# Reading a minibinder's interface with a Variovorax acetyltransferase

The starting design is a 72-residue minibinder with three helices, set against an N-acetylglutamate synthase-like GNAT family acetyltransferase from Variovorax. All structures here are computed, and every outcome is an assessment of those models rather than a measurement.

Target sequence: MDTTNAEASPTCIRRARPNDAKGIETLYGELVGSTHVRVLPERIAELENDTETALLVLEHEGALHATALLIFCSDVMYGAQPFAVVENIVVSAALRGRGLGTALLQRIEGECIARDCSKIMLLSAIERSEAHRFFERCGFSGSRKKGFVKYRREFRTTSNPVTSSAQ

Starting design: SAYERAVEELALEVLDLRLAKAKSDEEAERILDRYRQRVEAKRQAGDERAADMYLRVLQRGEAAYEEARRKQ

Predicted complex (target, then binder):
Amino acid sequence: MDTTNAEASPTCIRRARPNDAKGIETLYGELVGSTHVRVLPERIAELENDTETALLVLEHEGALHATALLIFCSDVMYGAQPFAVVENIVVSAALRGRGLGTALLQRIEGECIARDCSKIMLLSAIERSEAHRFFERCGFSGSRKKGFVKYRREFRTTSNPVTSSAQ
Amino acid sequence: SAYERAVEELALEVLDLRLAKAKSDEEAERILDRYRQRVEAKRQAGDERAADMYLRVLQRGEAAYEEARRKQ
């Protein structure tokens, strides 16, 4: 039996298909500036058989209005129990406040339970206070850990091994 | 509940995919052993509801795997 046997309905959360590439690209444009976002249908196809990555989309009335990238990470601390990281969560501005973000996080939690994940981790930009309150309402804690990020442009180079210029 | 049944089906789908990708009987057995360890860990922690769900997943997935092997 299909665990996500979706009927034709106005709202459906499912794994992305190659044909979703443009809709996902549009959503990513809302999340970040547009410059280097490029979603390839063939990259999405590669994920179809990946048991450790789930690219989820929320379809509402025939259009994509939310997406999240869910990554299951191998660990050794608690036997074979993995943990999960969520990246690129977007709910379209047009449909915020309708519970779609909550539905997406509930599905993510189900996916994590299905794999016996020990925890779910995500980062949200420090200025996005509305998103922070939303995640807290959904049971995430913003105060138990401090987040650290280092972007590729800040990685060490061979000409400057202990410091790198931001470029 | 409908949510709990949906989670069980997601978990079965994951196990089925992992077993389908196994490259040997030994790898498949290691996968199944991990699920057995998961069930035991949940029981030792007192989470009987989770333990029962993972046990059903293990039993259903192992049966499907054995059936698929018999037909090869």
């Amino acid at each position: 039996m299909d665990t996500t046997n979706a009927e034709a309905s106005p709202t459906c959360i499912r794994r992305a298909r190659p044909n979703d590439a443009k809709g996902i690209e549009t959503l990513y444009g809302e999340l970040v500036g547009s410059t280097h976002v490029r979603v390839l249908p063939e990259r999405i196809a590669e994920l179809e058989n990946d048991t450790e990555t789930a690219l989820l989309v929320l379809e509402h009335e025939g259009a994509l209005h939310a997406t999240a990238l869910l990554i299951f990470c191998s660990d050794v601390m608690y036997g074979a129990q993995p943990f999960a990281v969520v990246e690129n969560i977007v709910v379209s501005a047009a449909l915020r406040g309708r519970g779609l973000g909550t539905a997406l996080l509930q599905r993510i939690e189900g996916e994590c339970i299905a794999r016996d994940c020990s925890k779910i981790m995500l980062l949200s930009a420090i200025e996005r206070s509305e998103a922070h309150r939303f995640f807290e309402r959904c049971g995430f804690s913003g105060s138990r850990k401090k987040g650290f990020v280092k972007y590729r442009r800040e990685f060490r180079t061979t000409s400057n091994p202990v410091t790198s210029s931001a470029q | 509940s409908a949510y709990e049944r949906a989670v069980e089906e997601l978990a079965l789908e994951v196990l089925d995919l992992r077993l389908a990708k196994a490259k040997s009987d030994e790898e498949a057995e290691r996968i199944l052993d991990r699920y057995r360890q998961r069930v035991e860990a949940k029981r030792q922690a007192g989470d009987e509801r989770a333990a029962d769900m993972y046990l059903r997943v293990l039993q259903r997935g192992e049966a499907a795997y054995e059936e698929a092997r018999r037909k090869q």

The binder's first helix lies along a target helix. Binder V7 meets target I113, L10 meets R107 and E111, A11 meets A114, and V14 meets R115. Farther along, binder L17, R18 and K21 reach the target loop carrying N49, T51 and E52. From the second helix, R34 touches target A80, while R38 and K42 form salt bridges with target D116. From the third, Y54 rests against D116 and hydrogen-bonds to the backbone of target I113.

Each step mutates the incumbent, the best design so far, and is compared with it. Mutations always refer to the binder.

## Step 1: R38Y

What happens when R38Y puts an aromatic ring in the second helix?

Predicted affinity is far lower, and the starting design remains the incumbent. R38 lies against target D116 and pairs with its negative charge, whereas the variant cannot be placed reliably on the target. Tyrosine has neither the charge nor the flexible reach of arginine, and either loss could matter.

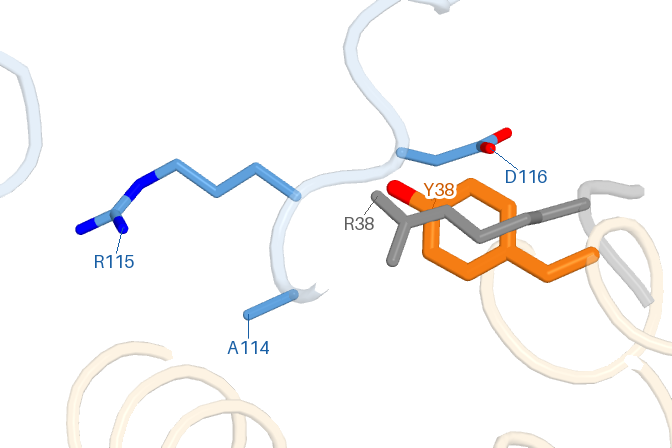
R38Y beside target A114, R115 and D116, with the old side chain gray, the new one orange and target residues blue. Dashes in these pictures mark polar contacts in a single prediction; the text goes by what most predictions agree on, which may be fewer bonds.

## Step 2: E9D/L10M/V14P

How does the first helix take E9D/L10M/V14P?

The calculation strongly disfavors the set, which is dropped. E9 has no lasting target contact, but L10 and V14 cover target R107, E111 and R115, and the variant has no dependable binding mode. Proline is the natural suspect because it interrupts a helix's backbone hydrogen bonds, although this step does not isolate it.

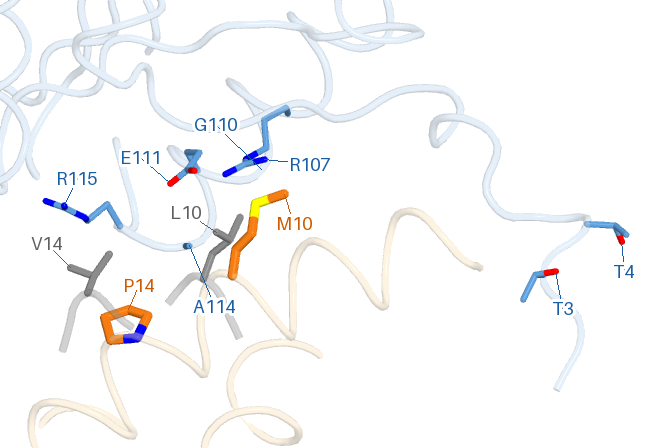
L10M and V14P with target R107, G110, E111, A114 and R115.

## Step 3: E9N/Y54F

What follows when E9N/Y54F removes a charge and a hydroxyl?

Predicted affinity is higher, and this variant becomes the incumbent. Position 9 stays off the interface. In the third helix, F54 gives up the tyrosine's hydrogen bond to the target I113 backbone, keeps its contact with D116 and now touches A114. A nonpolar ring may fit better against that alanine, but the gain belongs to the pair.

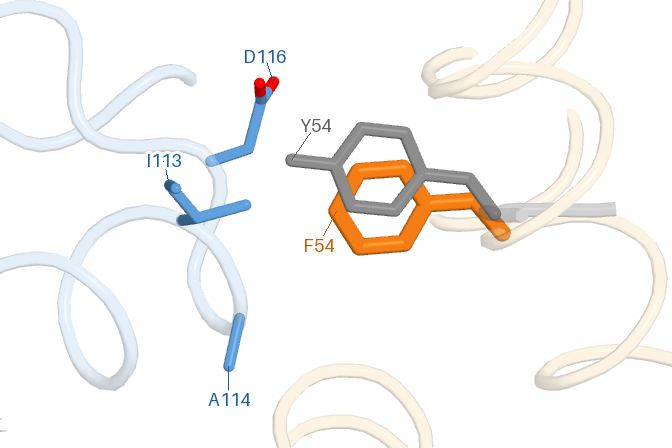
Y54F near target I113, A114 and D116.

## Step 4: R18M/R34Q/R38Q

How does the design fare with neutral side chains from R18M/R34Q/R38Q?

It is heavily disfavored by the calculation and is not kept. In the incumbent, R18 touches target T51 and forms a salt bridge with E52, R34 meets A80, and R38 meets D116. The variant's position on the target is uncertain. Methionine would remove the like-charge encounter between binder R18 and target R115, but also the salt bridge, and the set strips positive charge from beside acidic target residues.

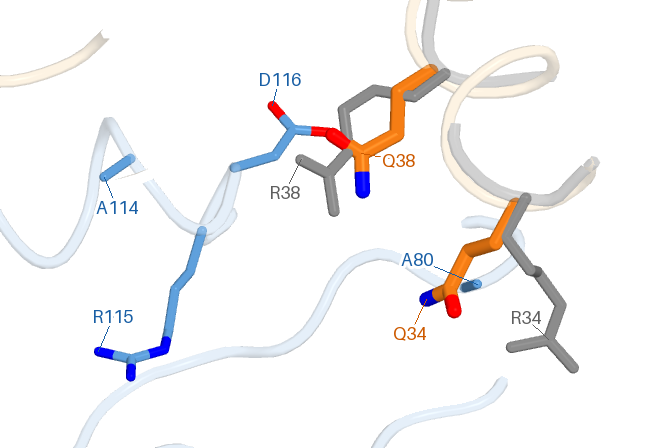
R38Q and R34Q, laid onto the earlier design's pose, with target A80, A114, R115 and D116.

## Step 5: R18E/K21R/F54L

What does R18E/K21R/F54L do across the first and third helices?

Predicted affinity falls sharply, so the incumbent stands. No trustworthy arrangement of the complex emerges. Glutamate at 18 would face target E52 with the same charge, arginine at 21 might alter the hydrogen bond to the target N49 backbone, and leucine at 54 removes the ring beside target A114 and D116. Any of these could contribute.

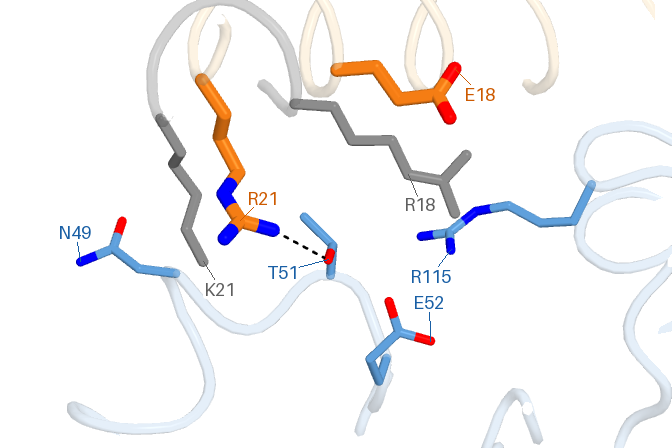
K21R and R18E with target N49, T51, E52 and R115.

## Step 6: Y3S/L10V

How do the smaller side chains of Y3S/L10V compare?

Their predicted affinity is much lower, and both are discarded. Binder Y3 only grazes target Q106, E109, G110 and I113, while L10 sits against R107 and E111. The variant finds no convincing placement. Shortening both side chains may leave gaps between the helices, and serine and valine are also weaker helix formers than leucine.

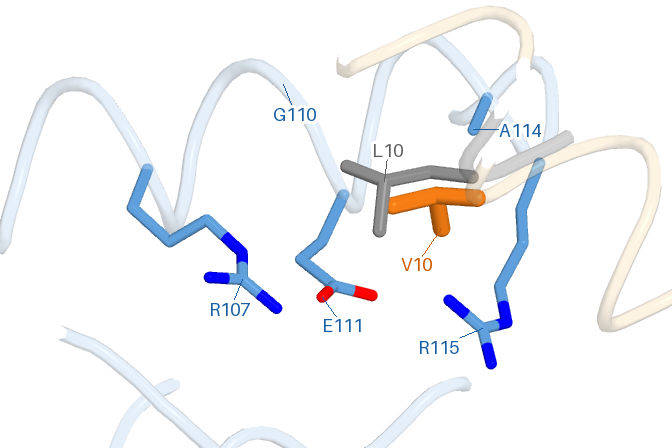
L10V with target R107, G110, E111, A114 and R115.

## Step 7: K21G/F54S

What is the effect of K21G/F54S?

The pair is strongly disfavored by the calculation and goes no further. The models no longer settle on a credible complex. Glycine has no side chain to reach the target N49 backbone as K21 does, and serine offers little of the surface that F54 presents to target A114 and D116. Both anchors are plausibly weakened.

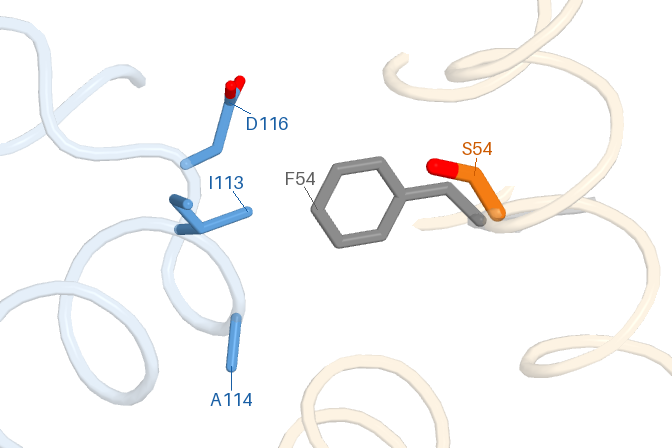
F54S beside target I113, A114 and D116.

## Step 8: L10R/F54W

Where do the larger side chains of L10R/F54W leave the design?

Predicted affinity is lower, and the incumbent is unchanged. R10 forms a salt bridge with target E111, but it also brings positive charge close to target R107, which leucine simply rested against. W54 touches target A114 and D116 just as phenylalanine does. Repulsion may offset the new salt bridge, though a cost from the bigger ring cannot be excluded.

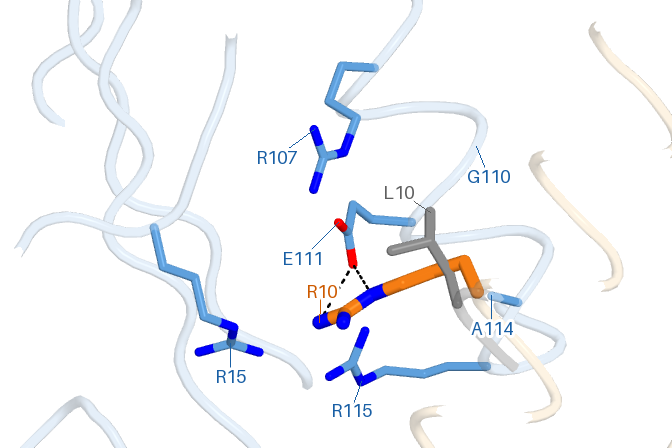
L10R with target R107, G110, E111 and R115.

## Step 9: V14M/K42N

How does the calculation judge V14M/K42N?

It disfavors the pair by a wide margin, so neither mutation is retained. V14 lies against target R115 and K42 forms a salt bridge with target D116, but the variant's contacts cannot be read with confidence. Short, neutral asparagine cannot supply that charge pair, which is a plausible cause. The methionine's share is unknown.

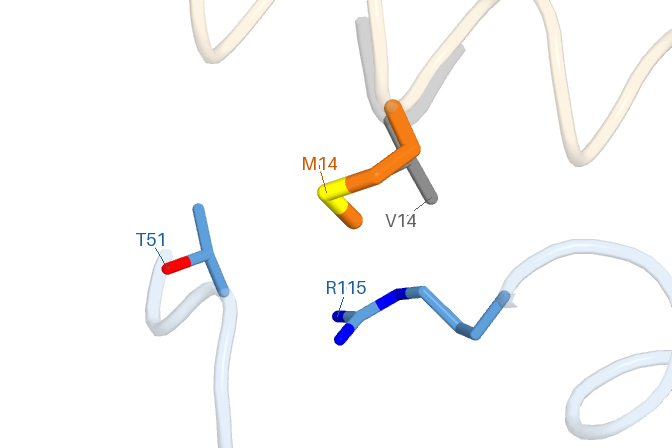
V14M near target T51 and R115.

## Step 10: K21Y/R38W/K42E

What comes of K21Y/R38W/K42E?

Much lower predicted affinity rules this set out. The binder has no well-defined seat on the target. Both positive side chains at target D116 are gone, one replaced by a bulky ring and the other by an acid likely to repel it. The lysine that bonds to the target N49 backbone is lost as well.

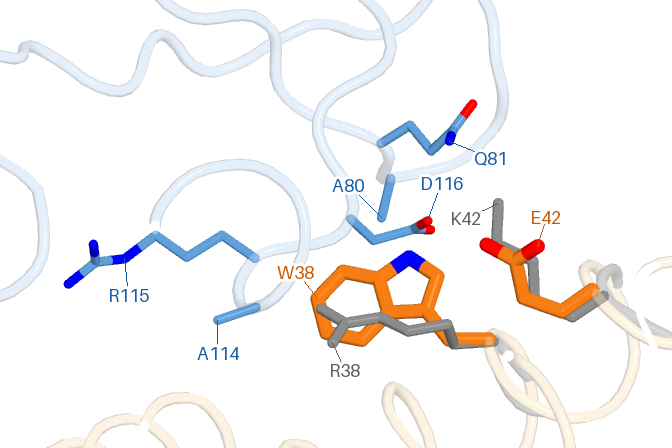
R38W and K42E, laid onto the earlier design's pose, with target A80, Q81, R115 and D116.

## Step 11: F54L

What does F54L do on its own?

Predicted affinity drops steeply, and F54 stays. The ring's contacts with target A114 and D116 give way to an uncertain complex. Leucine is still hydrophobic, so size or flatness probably matters here, whether for touching the target or for supporting the binder's fold. This mutation alone could account for the outcome of step 5.

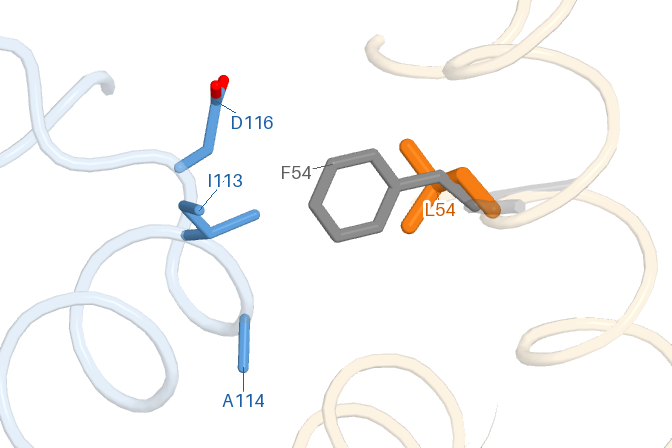
F54L with target I113, A114 and D116.

## Step 12: L10F/V14E

How does the first helix respond to L10F/V14E?

The calculation favors the pair, making it the new incumbent. F10 keeps the contacts with target R107 and E111 and adds G110. E14 still lies against target R115 and now forms a salt bridge with it. Binder Y3 and V7 also settle against G110, with Y3 hydrogen-bonding to its backbone.

Glycine leaves an open patch on a helix that a ring can cover, and an acid complements arginine. Both are reasonable explanations, but their shares cannot be separated.

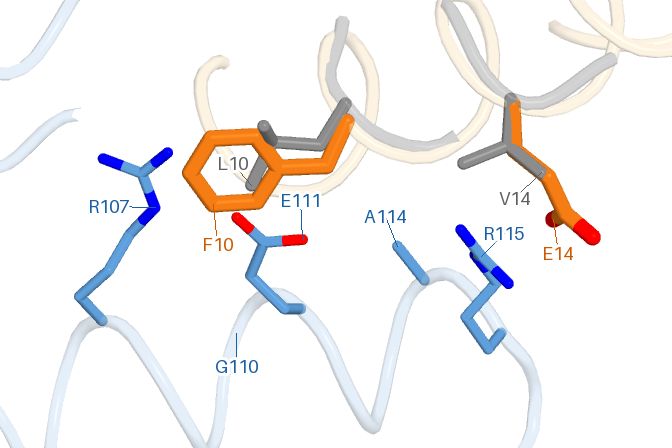
L10F and V14E with target R107, G110, E111, A114 and R115.

## Step 13: V7M

What happens when V7M lengthens a hydrophobic side chain?

Predicted affinity is far lower, so valine is kept. V7 nestles against target G110, I113 and A114, while M7 misses A114. Binder Y3 also loses its contact and hydrogen bond with G110, and K42 sits less snugly against target D116. The longer side chain seems to disturb the fit well beyond its own position.

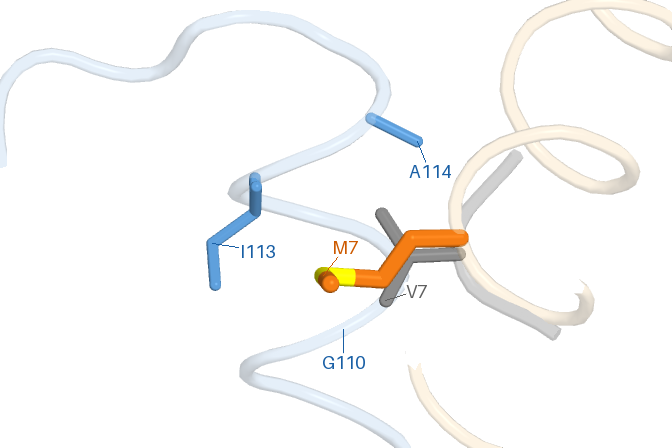
V7M beside target G110, I113 and A114.

## Step 14: V7T/N9Y/F10M

How does V7T/N9Y/F10M compare with the incumbent?

It is strongly disfavored by the calculation and is set aside. T7 retains target I113 and A114 but loses G110, Y9 stays clear of the target, and M10 meets the same residues as F10. Binder Y3 gains contact with target I113, while K42 again loosens against D116. A polar group at 7 and the missing ring at 10 may both hurt, though these modest contact changes do not explain so large a fall.

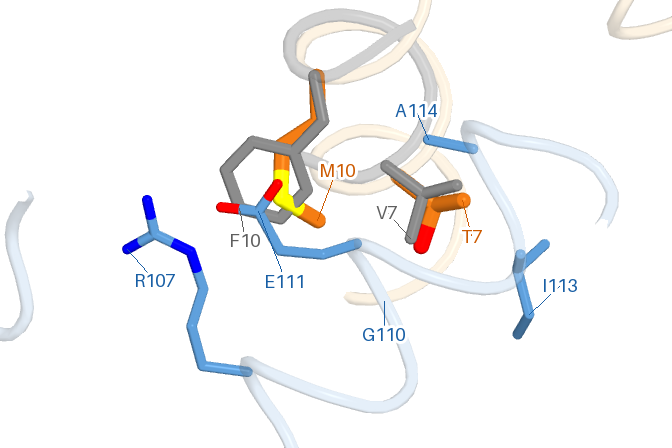
F10M and V7T with target R107, G110, E111, I113 and A114.

## Step 15: R34V/R38Q

What does R34V/R38Q do to the second helix?

It lowers predicted affinity greatly and is not carried forward. In this incumbent, R38 hydrogen-bonds to the backbone of target A114 and R115 and lies against R115 and D116, while R34 touches target A80. The variant cannot be positioned with any assurance. Arginine suits the exposed carbonyls at a helix's end, which may explain why every replacement of R38 has fared badly.

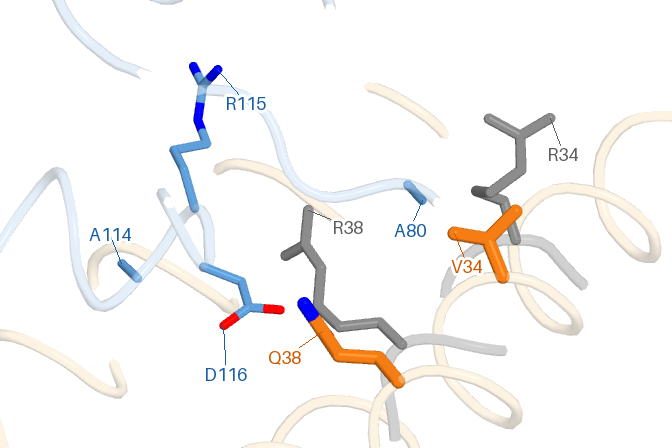
R38Q and R34V with target A80, A114, R115 and D116.

## Step 16: K42R

What difference does K42R make, swapping one positive side chain for another?

Predicted affinity is higher, and R42 joins the incumbent. Both residues lie against target D116 and form a salt bridge with it, so the contacts alone do not explain the gain. Arginine's broad guanidinium group may engage the carboxylate with better geometry.

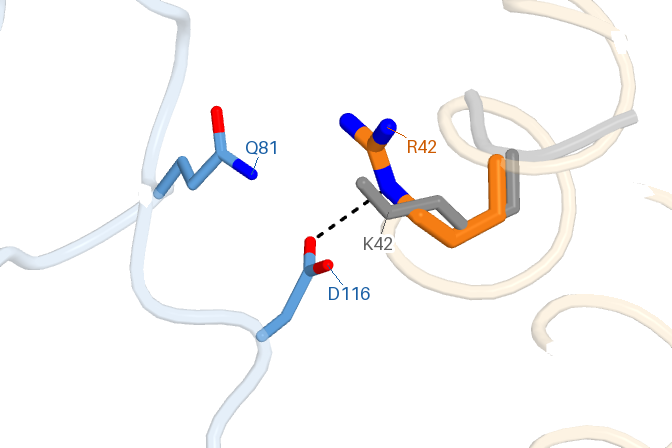
K42R near target Q81 and D116.

## Step 17: Y3F/D16S/R42K

What is the net effect of Y3F/D16S/R42K?

Predicted affinity is about the same, and the incumbent holds. Y3 now simply rests on target G110, and F3 extends that contact to I113. Position 16 has no steady partner before or after. K42 keeps the salt bridge to target D116 but fits less closely. Since arginine is favored in step 16, the other mutations may be offsetting its loss.

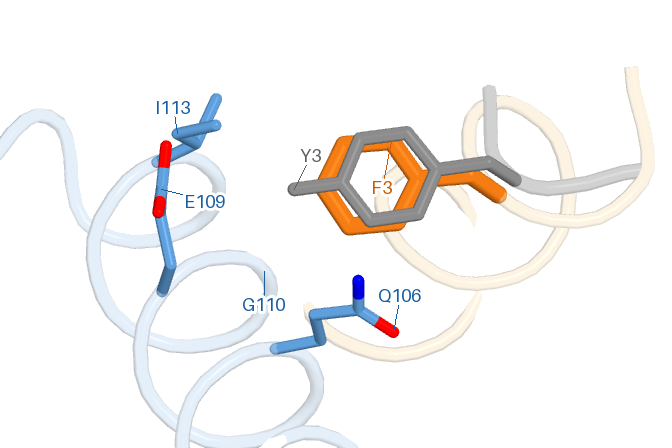
Y3F with target Q106, E109, G110 and I113.

## Step 18: Y3F/A41W/E62R

How does Y3F/A41W/E62R perform?

The set is favored by the calculation and becomes the incumbent. F3 again covers target G110 and I113. Where A41 has no stable contact, W41 reaches from the second helix to the target loop at Y78, G79 and Q81, hydrogen-bonding to Q81. R62 stays off the interface, and binder R18 gains a hydrogen bond to target T51. Tryptophan's new surface is an appealing explanation, but no variant tests it alone.

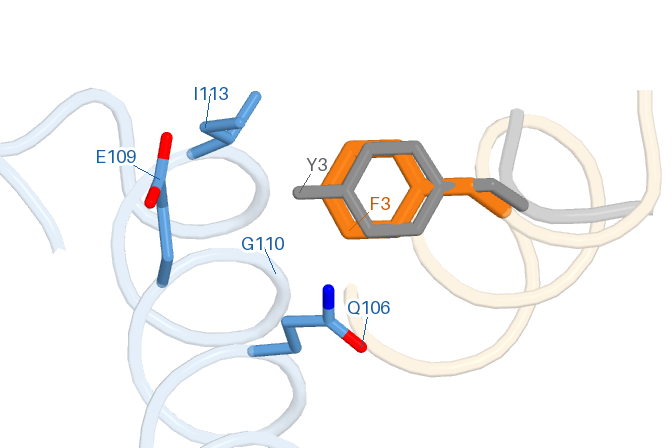
Y3F near target Q106, E109, G110 and I113.

## Step 19: V7W/F10V

What happens when V7W/F10V shifts bulk along the first helix?

The calculation gives far lower predicted affinity, and the incumbent remains. The contacts of V7 and F10 along the target helix from R107 to A114 are replaced by an unreliable placement. Tryptophan probably crowds a site where even methionine fits poorly, while valine may be too short to cover what F10 does.

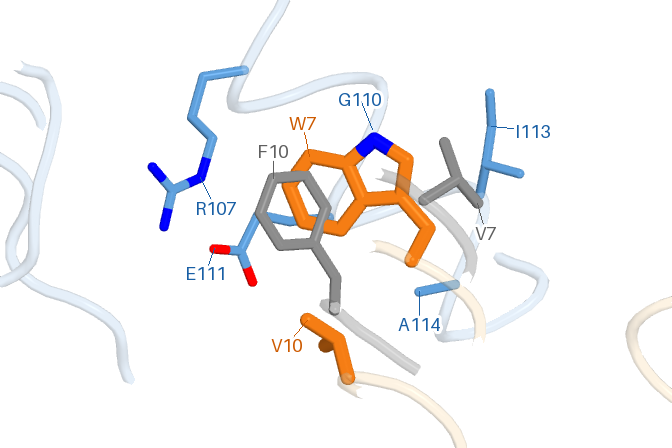
V7W and F10V with target R107, G110, E111, I113 and A114.

## The best design

The best design comes from step 18 and differs from the start by Y3F/E9N/L10F/V14E/A41W/K42R/Y54F/E62R. Its predicted affinity is far higher than the starting design's, and its interface is modelled with confidence.

Final design: SAFERAVENFALEELDLRLAKAKSDEEAERILDRYRQRVEWRRQAGDERAADMFLRVLQRGRAAYEEARRKQ

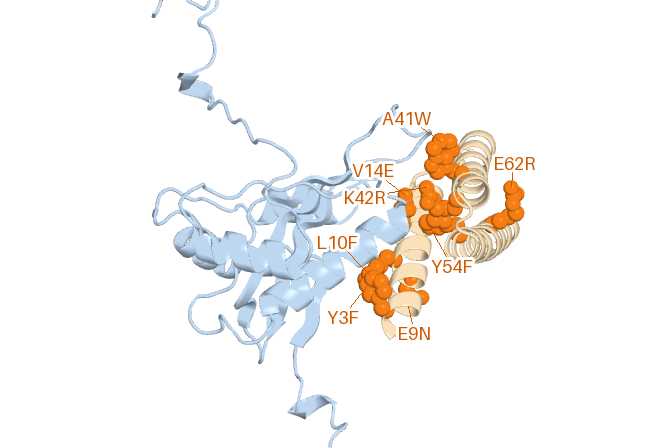
The whole final complex, with the target pale blue, the binder pale orange and side chains that differ from the start as orange spheres.

## What this target wants

The predictions favor close, largely nonpolar coverage of the target helix from R107 to A114. On the binder, that means phenylalanine at 10, an aromatic ring at 3, compact valine at 7 and the unchanged A11, with phenylalanine at 54 beside target A114 and D116.

Around this patch they favor complementary charges: binder E14 for target R115, R18 for E52, and R42 for D116, with R38 bonding to the backbone at the helix's end. Binder W41 extends the interface to the target Y78–Q81 loop, while L17 and K21 meet the loop at N49. Binder positions 9 and 62 make no steady contact.

Single mutations give the firmest evidence: the calculation prefers arginine to lysine at 42, and strongly disfavors methionine at 7, tyrosine at 38 and leucine at 54. Combined mutations suggest also avoiding proline in the first helix, a small or positive side chain at 10, and the loss of positive charge facing target E52 or D116.